# Nanobody substitutions at the interface with a Nocardioides DUF6578 protein

Target, a DUF6578 domain-containing protein from Nocardioides: MDALVWVDAYEVQCCGEPFTVGLNVTWPMSGQLNIAAFMELTGADTAASVSMAVDRHARRAEDTVDHTGTVTRIERYRCRHAQGHVVPGTVEVRPIFEADGWEPEEDGVDFVGYLVTLTDIQRAVEG

Starting nanobody (VHH): QVQLQESGGGSVQAGGSLRLSCVASGSSFIFDIMDWYRQAPGKQRELVAGITEDGSTRYGDFVKGRFTISRDNAKNTVYLQMDSLKPEDTAVYYCAALLYRRYAPSIRYWGHGTQVTVSS

Modelled complex:
Amino acid sequence: MDALVWVDAYEVQCCGEPFTVGLNVTWPMSGQLNIAAFMELTGADTAASVSMAVDRHARRAEDTVDHTGTVTRIERYRCRHAQGHVVPGTVEVRPIFEADGWEPEEDGVDFVGYLVTLTDIQRAVEG
Amino acid sequence: QVQLQESGGGSVQAGGSLRLSCVASGSSFIFDIMDWYRQAPGKQRELVAGITEDGSTRYGDFVKGRFTISRDNAKNTVYLQMDSLKPEDTAVYYCAALLYRRYAPSIRYWGHGTQVTVSS
């Protein structure tokens, strides 16, 4: 089973480890997503396909579940923001092989996170 | 528009103390997380400390109890008390503020940085 997972820049920069295409990972994830917020960044079709997001900051333990999977694709997202919103036409998406959470700064262009494809995804806690 | 301004940096002898402040302006909301990062010459930027809106804290492993983060939500300000400073703490210290929109991509703002220099 494949899943499209959001890895926010904050989650990697504060608390995550670098990862690469081919790596088997175990990440705490939430399936509760604000689709409208993702549409602003990814467009409607991609937002509808995002299934989970890494969340190392859940207030309650039951709000996230560890999942394992193999990384097969990483897309880096950057954009400009104005007044708390993505500026239309400024989103840059780039496929990459290695993610460490740190991108060179460019004139007001913010690194926002990675969209990661995981294969063989399995829930780590079954009850 | 949101602006973050750090202050309190400077030069100090090893074993000394400094207190950094960072004021966020241009916003009426309280940020979910405020952080301090540092970047030494030739090194990657690294987390020093972070504090949530409700006061939960975390620290980089190298801190080892020497630094204390705190915040004043009424003033939209975060502080970093740095004690027992070592020459390896020499770096530019950056304030960051995060709008952590639960279940959505977050929005992060960065300050311009303040230099901390610790001489032996």

The starting binder engaged the target mainly through CDR3. Binder P105 lay against a hydrophobic patch of target W6, A37, F38 and L41, binder S106 hydrogen-bonded to target D8, and the backbone of binder Y103 paired with that of target N34. Residues from all three CDRs surrounded target Y10, while the framework covered target W102.

All structures and effects on binding were computed predictions, not measurements. Numbering is sequential along each chain and follows no antibody scheme. Each trial was compared with the parent, the best design up to that point.

## CDR3 and the target's D8 and Y10

R108G, in CDR3, was predicted to be neutral, and the parent was kept. The arginine had rested on target Y10 and hydrogen-bonded to Q13, whereas glycine made no lasting contact. Binder R102 also lost its salt bridge to target D55, but binder D35 and A96 gained contacts with Y10, which may have compensated.

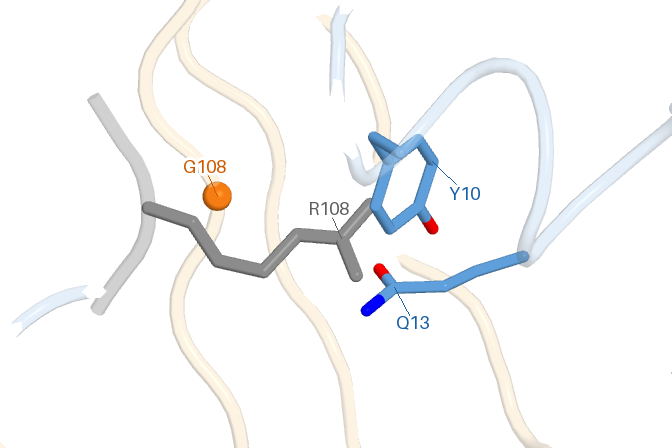
R108G, with the old side chain in gray, the new residue in orange and target Y10 and Q13 in blue. Only one of the repeated predictions is pictured each time, with dashes for its possible hydrogen bonds; the text counts only contacts that most of the models share.

The CDR3 pair Y103M/S106L ranked lower than the parent. Methionine kept the backbone pairing with target N34 but lost tyrosine's hydrogen bond to target Q32. Leucine kept the backbone bond to target D8 and traded serine's side-chain bond for packing against D8 and Y10. Either polar loss could have been responsible.

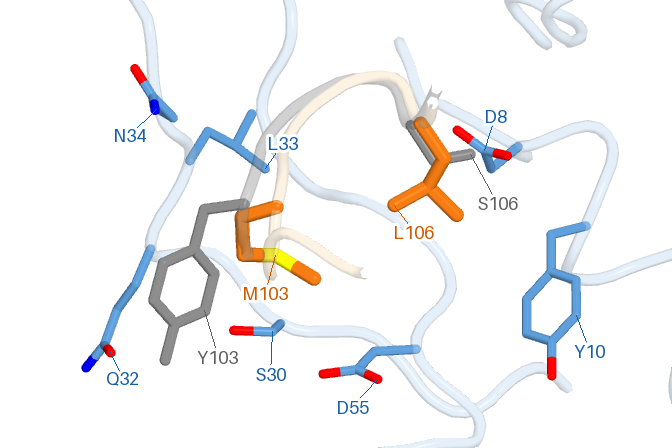
Y103M/S106L with target D8, Y10, Q32, L33 and N34.

With S106E/R108L, predicted binding was far weaker. The variant could not be placed reliably on the target, so its contacts were unknown. A glutamate replacing the serine that bonded to target D8 might have been repelled by that acid, but the simultaneous loss of the arginine at target Y10 and Q13 left the cause open.

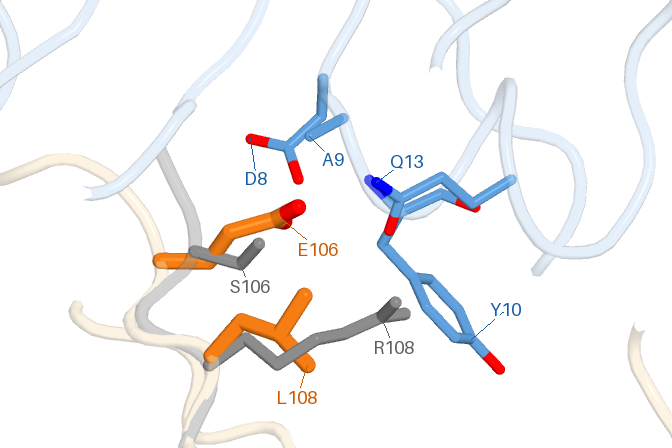
S106E/R108L laid onto the parent's pose, with target D8, Y10 and Q13.

## CDR2 and the edge at target H81

D54E/I107T was predicted to be beneficial and became the parent. Binder position 54, in CDR2, held no stable contact before or after, and T107 in CDR3 lay against target H81 and G84 as isoleucine had. Elsewhere, binder Q1 and V2 reached target Q83 and binder D32 met Y10, while binder Y37 left target W102 and R108 lost its bond to Q13. The gain may have come from this resettling, and neither substitution could be credited alone.

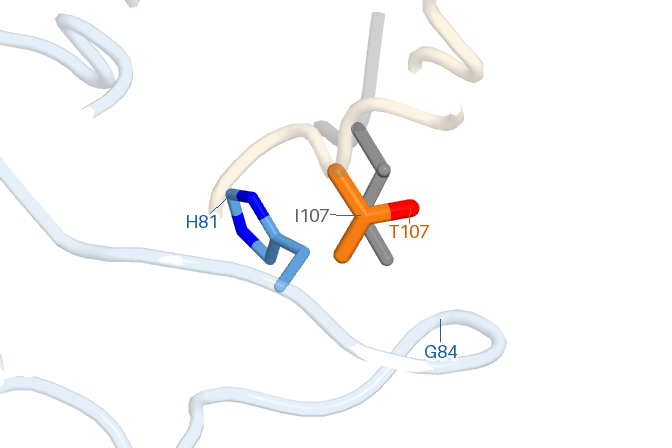
I107T beside target H81 and G84.

R58F, in CDR2, made the design less likely to bind, by the model. In this parent the arginine leaned on target W102, whereas phenylalanine only grazed target Y10. The binder shifted, bringing framework Y37, Q44 and R45 onto W102 but giving up the Q83 contacts and the packing of D32 on Y10, apparently a poor exchange.

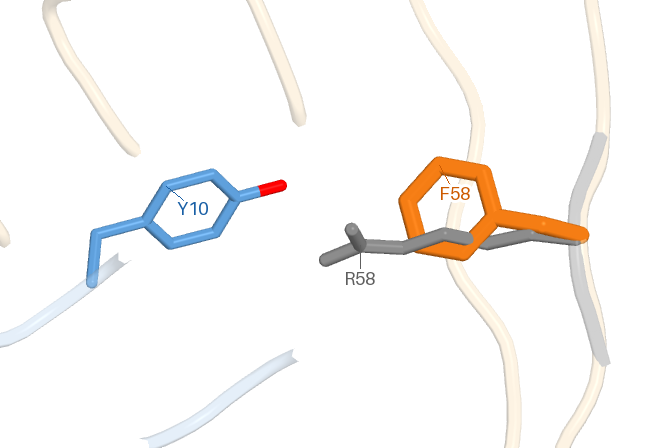
R58F near target Y10, with the parent laid onto the new pose.

## CDR3 from target N34 to H81

Y103G ranked higher and was carried forward. Tyrosine's packing against target S30, Q32 and L33 disappeared, but the backbone hydrogen bond to target N34 survived. Binder R102 gained packing on target D55, and binder Y100 left target H57. The ring was evidently dispensable, and glycine's flexibility may have let the loop pair with N34 under less strain.

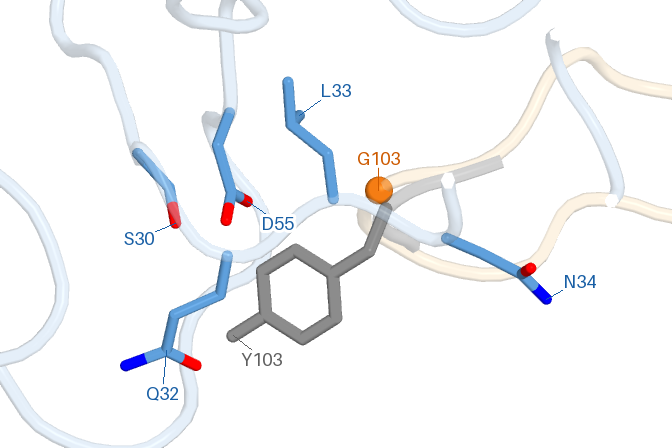
Y103G with target S30, Q32, L33, N34 and D55.

The neighbouring substitution A104E was predicted to be harmless, with no gain to justify keeping it. Alanine had only brushed the target, while glutamate hydrogen-bonded to target N34 and packed against N34 and A37. The cost of partly removing water from a charged group may have cancelled the added contacts.

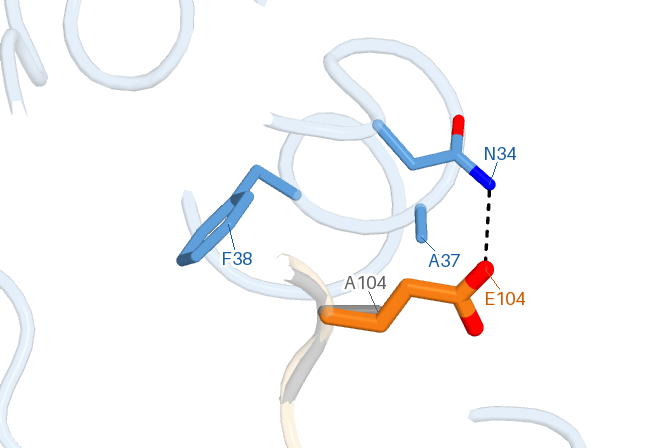
A104E with target N34, A37 and F38.

S106P was predicted to be deleterious. Serine had bonded to target D8 through both backbone and side chain. Proline, which has neither an amide hydrogen nor a hydroxyl, merely packed against target D8 and V112. Its backbone bonded to target H81, but binder R108 lost its own bond there. Losing the D8 hydrogen bonds was a plausible cause.

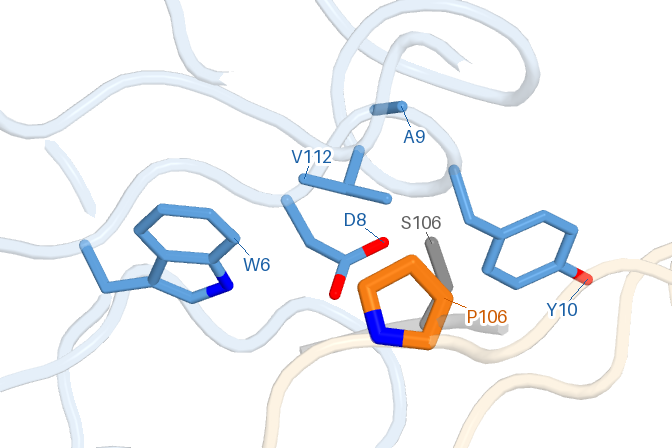
S106P with target W6, D8, Y10 and V112.

At the same position, S106T ranked about level with the parent, so serine stayed. Threonine kept the backbone bond to target D8 and replaced the side-chain bond with packing on D8 and V112. Set beside proline, this suggested that the backbone bond mattered more, although it had not been enough to protect Y103M/S106L.

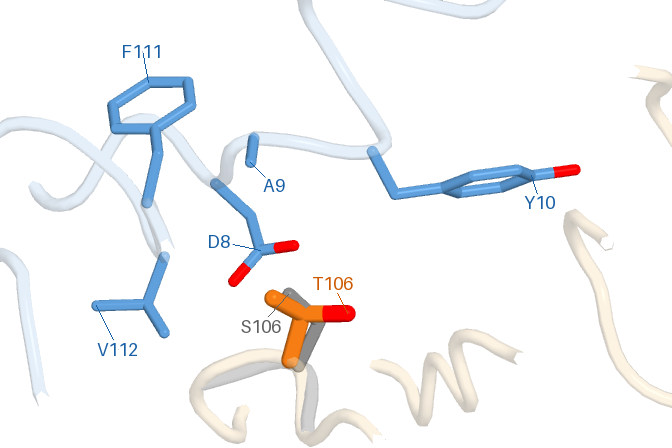
S106T with target D8, Y10 and V112.

R108Y ranked far lower. In this parent the arginine lay against target D110 and made a backbone bond to target H81. Tyrosine settled on target Y10 and Q13 instead, and the binder shifted, with framework Y37 moving from target E105 to W102 and binder D32 leaving Y10. Since glycine had been tolerated here in the starting design, the trouble probably lay in the bulky ring more than in the missing charge.

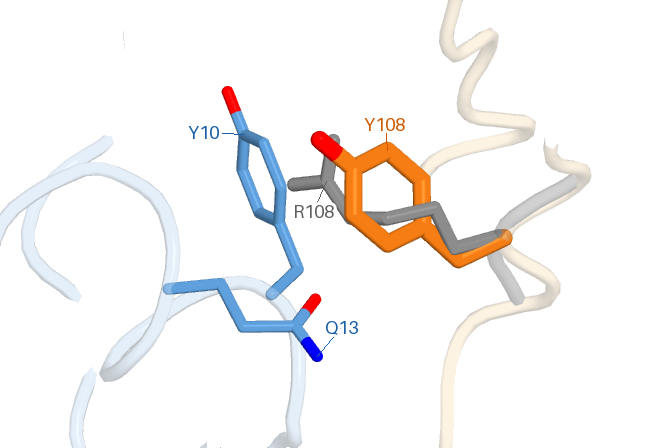
R108Y with target Y10 and Q13, the parent laid onto the new pose.

## Around target Y10, the hydrophobic patch and the N34 loop

Predicted binding was stronger with D32N/Y100H, which became the parent. In CDR1, N32 packed against target Y10 as the aspartate had. In CDR3, H100 still lay on target D8 and Y10 but hydrogen-bonded to D8, where tyrosine had bonded to E11. CDR2 also engaged further, with binder T52, E53 and R58 meeting target C14, Y10 and Q13, respectively. Removing a negative charge near an acidic surface and bonding to D8 were both plausible benefits, which this trial could not separate.

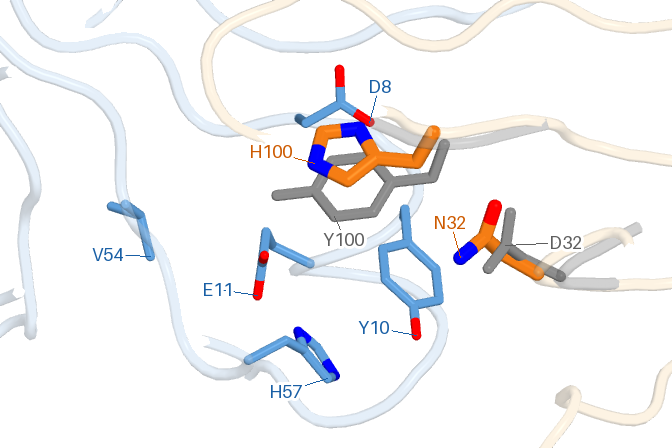
D32N/Y100H with target D8, Y10, E11 and H57.

P105W, in CDR3, left predicted binding about unchanged and was not adopted. Tryptophan kept proline's contacts with target W6, A37 and L41, lost F38, reached H85, V86 and V112, and bonded to the A37 backbone. However, binder Q1 and V2 came away from target Q83, and binder T107 from G84. The patch seemed to accept a larger hydrophobic group at the expense of nearby contacts.

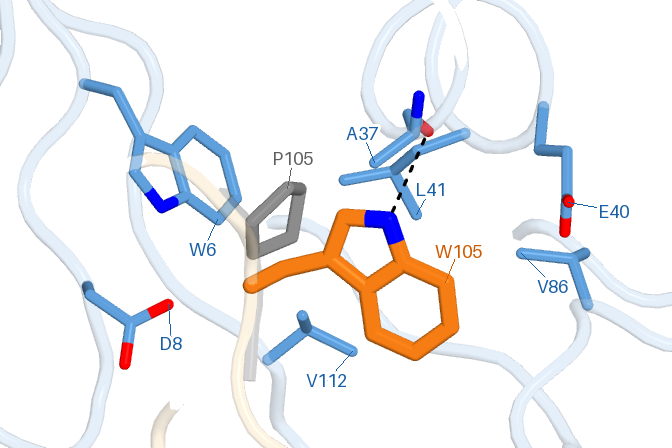
P105W with target W6, A37, L41, V86 and V112.

G103D/T107V, both in CDR3, was predicted to be harmful. Aspartate kept the backbone pairing with target N34 and added packing on target L33 and N34, while valine touched target H81 and G84 as threonine had. These local contacts did not explain the result. Farther away, binder L47, T52 and E53 lost their contacts with target W102, C14 and Y10, which may have mattered more.

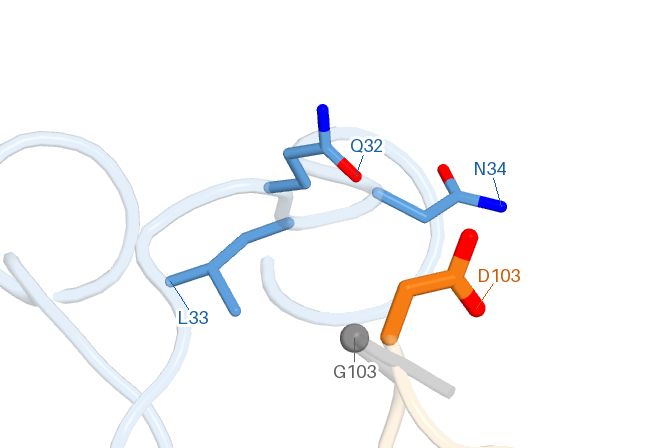
G103D with target Q32, L33 and N34.

The CDR1 substitution I33Y weakened predicted binding. Tyrosine retained isoleucine's contact with target Y10 and extended to target W102, but binder E53 lost its hydrogen bond to Y10 and binder R58 its packing on Q13. The larger ring may have crowded CDR2 away from these residues.

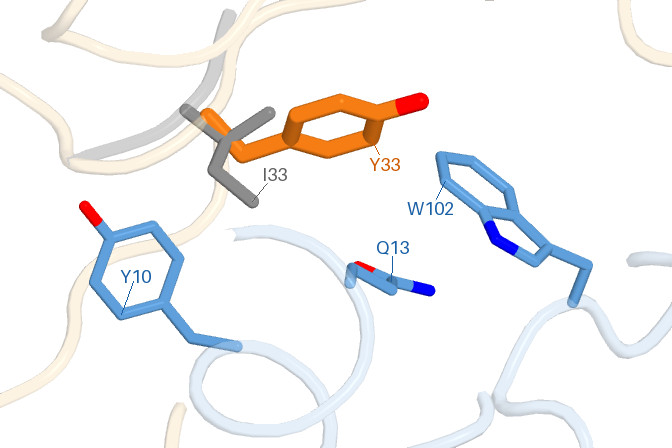
I33Y with target Y10, Q13 and W102.

N32L/G103E was predicted to be neutral, and the parent stood. Leucine in CDR1 only skimmed target Y10, where asparagine had packed, while glutamate in CDR3 kept the N34 backbone bond and touched target Q32. Binder H100 lost its bond to target D8, perhaps offset by new packing from binder I33 and E53. In this pairing at least, position 103 tolerated an acidic side chain.

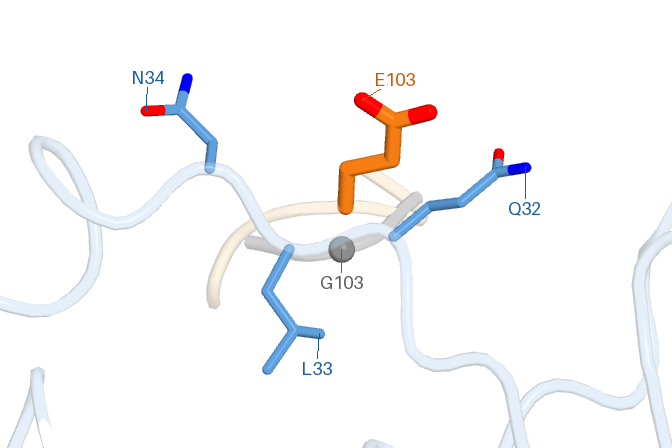
G103E with target Q32, L33 and N34.

## The base of CDR3

R108K made the design more likely to bind, by the model, and was carried forward. Lysine kept the packing on target D110 and, although the backbone bond to target H81 went, formed a salt bridge with target E105. Its slimmer side chain may have placed the positive charge better against this acidic stretch.

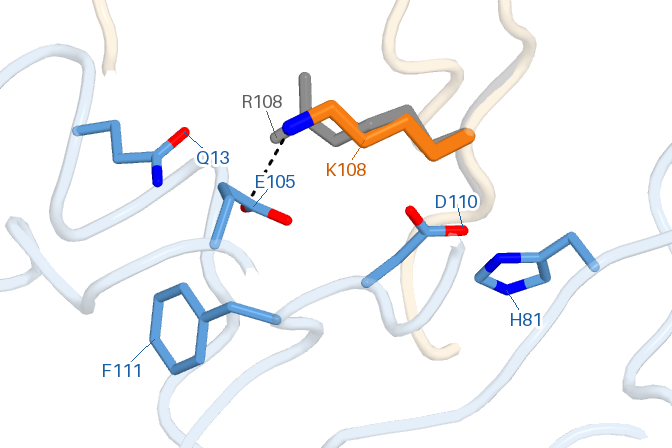
R108K with target H81, E105 and D110.

## CDR2 and CDR3 beside target Y10

The CDR2 pair E53V/T57I ranked about the same as the parent and was not kept. Valine could not make glutamate's hydrogen bond to target Y10 and scarcely reached it, and position 57 had no persistent contact in either form. Binder E54 formed hydrogen bonds to target Y10 and H57, possibly standing in for its neighbour.

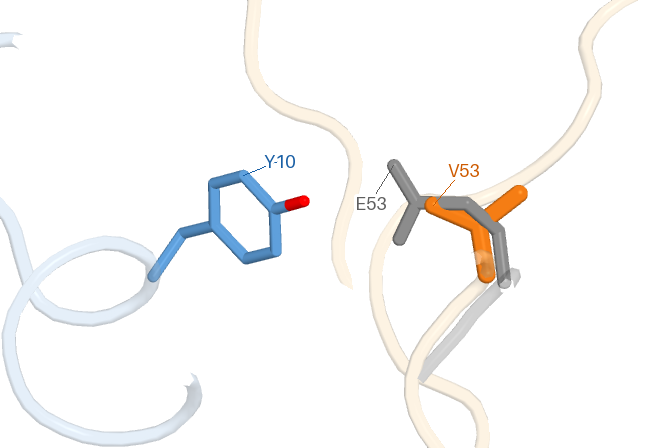
E53V beside target Y10.

L98Y, in CDR3, was predicted to be strongly deleterious. Leucine had packed against target Y10, whereas tyrosine hydrogen-bonded to the backbone of target F111. Binder E54 gained a bond to Y10, and binder R58 lost its packing on Q13. The new polar bonds apparently could not replace a compact hydrophobic contact with the Y10 ring.

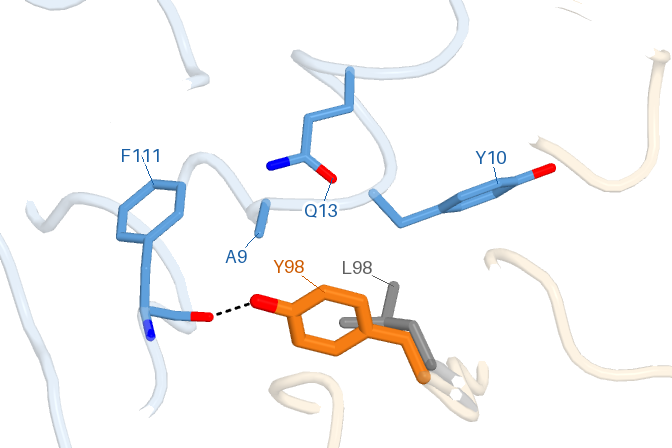
L98Y with target A9, Y10, Q13 and F111.

## The whole interface

The best design carried D32N/D54E/Y100H/Y103G/I107T/R108K. It ranked far higher than the starting nanobody, and its interface was predicted with confidence.

Final sequence: QVQLQESGGGSVQAGGSLRLSCVASGSSFIFNIMDWYRQAPGKQRELVAGITEEGSTRYGDFVKGRFTISRDNAKNTVYLQMDSLKPEDTAVYYCAALLHRRGAPSTKYWGHGTQVTVSS

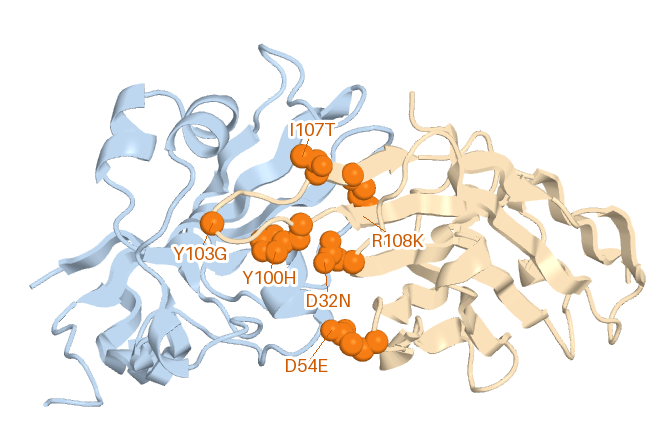
The final complex, with the target in pale blue, the binder in pale orange and the side chains that differ from the start as orange spheres.

The predictions favored a binder that enclosed target Y10 with moderately sized side chains: aliphatic I33 and L98, together with polar N32 and H100, which were only introduced as a pair. CDR2 added a hydrogen bond to Y10 from a glutamate at 53 or 54, and arginine was preferred to phenylalanine at 58, beside target Q13 and W102.

Along CDR3, the predictions favored backbone hydrogen bonds to target N34 and D8, with glycine sufficient at binder position 103 and a small hydroxyl residue, serine or threonine, at 106. Between them, proline or tryptophan at 105 covered the hydrophobic patch. Binder T107 lay against target H81 and G84, and positive charge suited the acidic stretch, where binder K108 paired with target E105 and framework R45 with target D107.

The changes to avoid, by the model, were the aromatic replacements tried at binder positions 33 and 58 and especially at 98 and 108, along with proline at 106. Leucine or glutamate at 106 and G103D/T107V were also disfavored, though only in double substitutions. Extra contacts at one position often brought no predicted gain, particularly when they disturbed contacts elsewhere.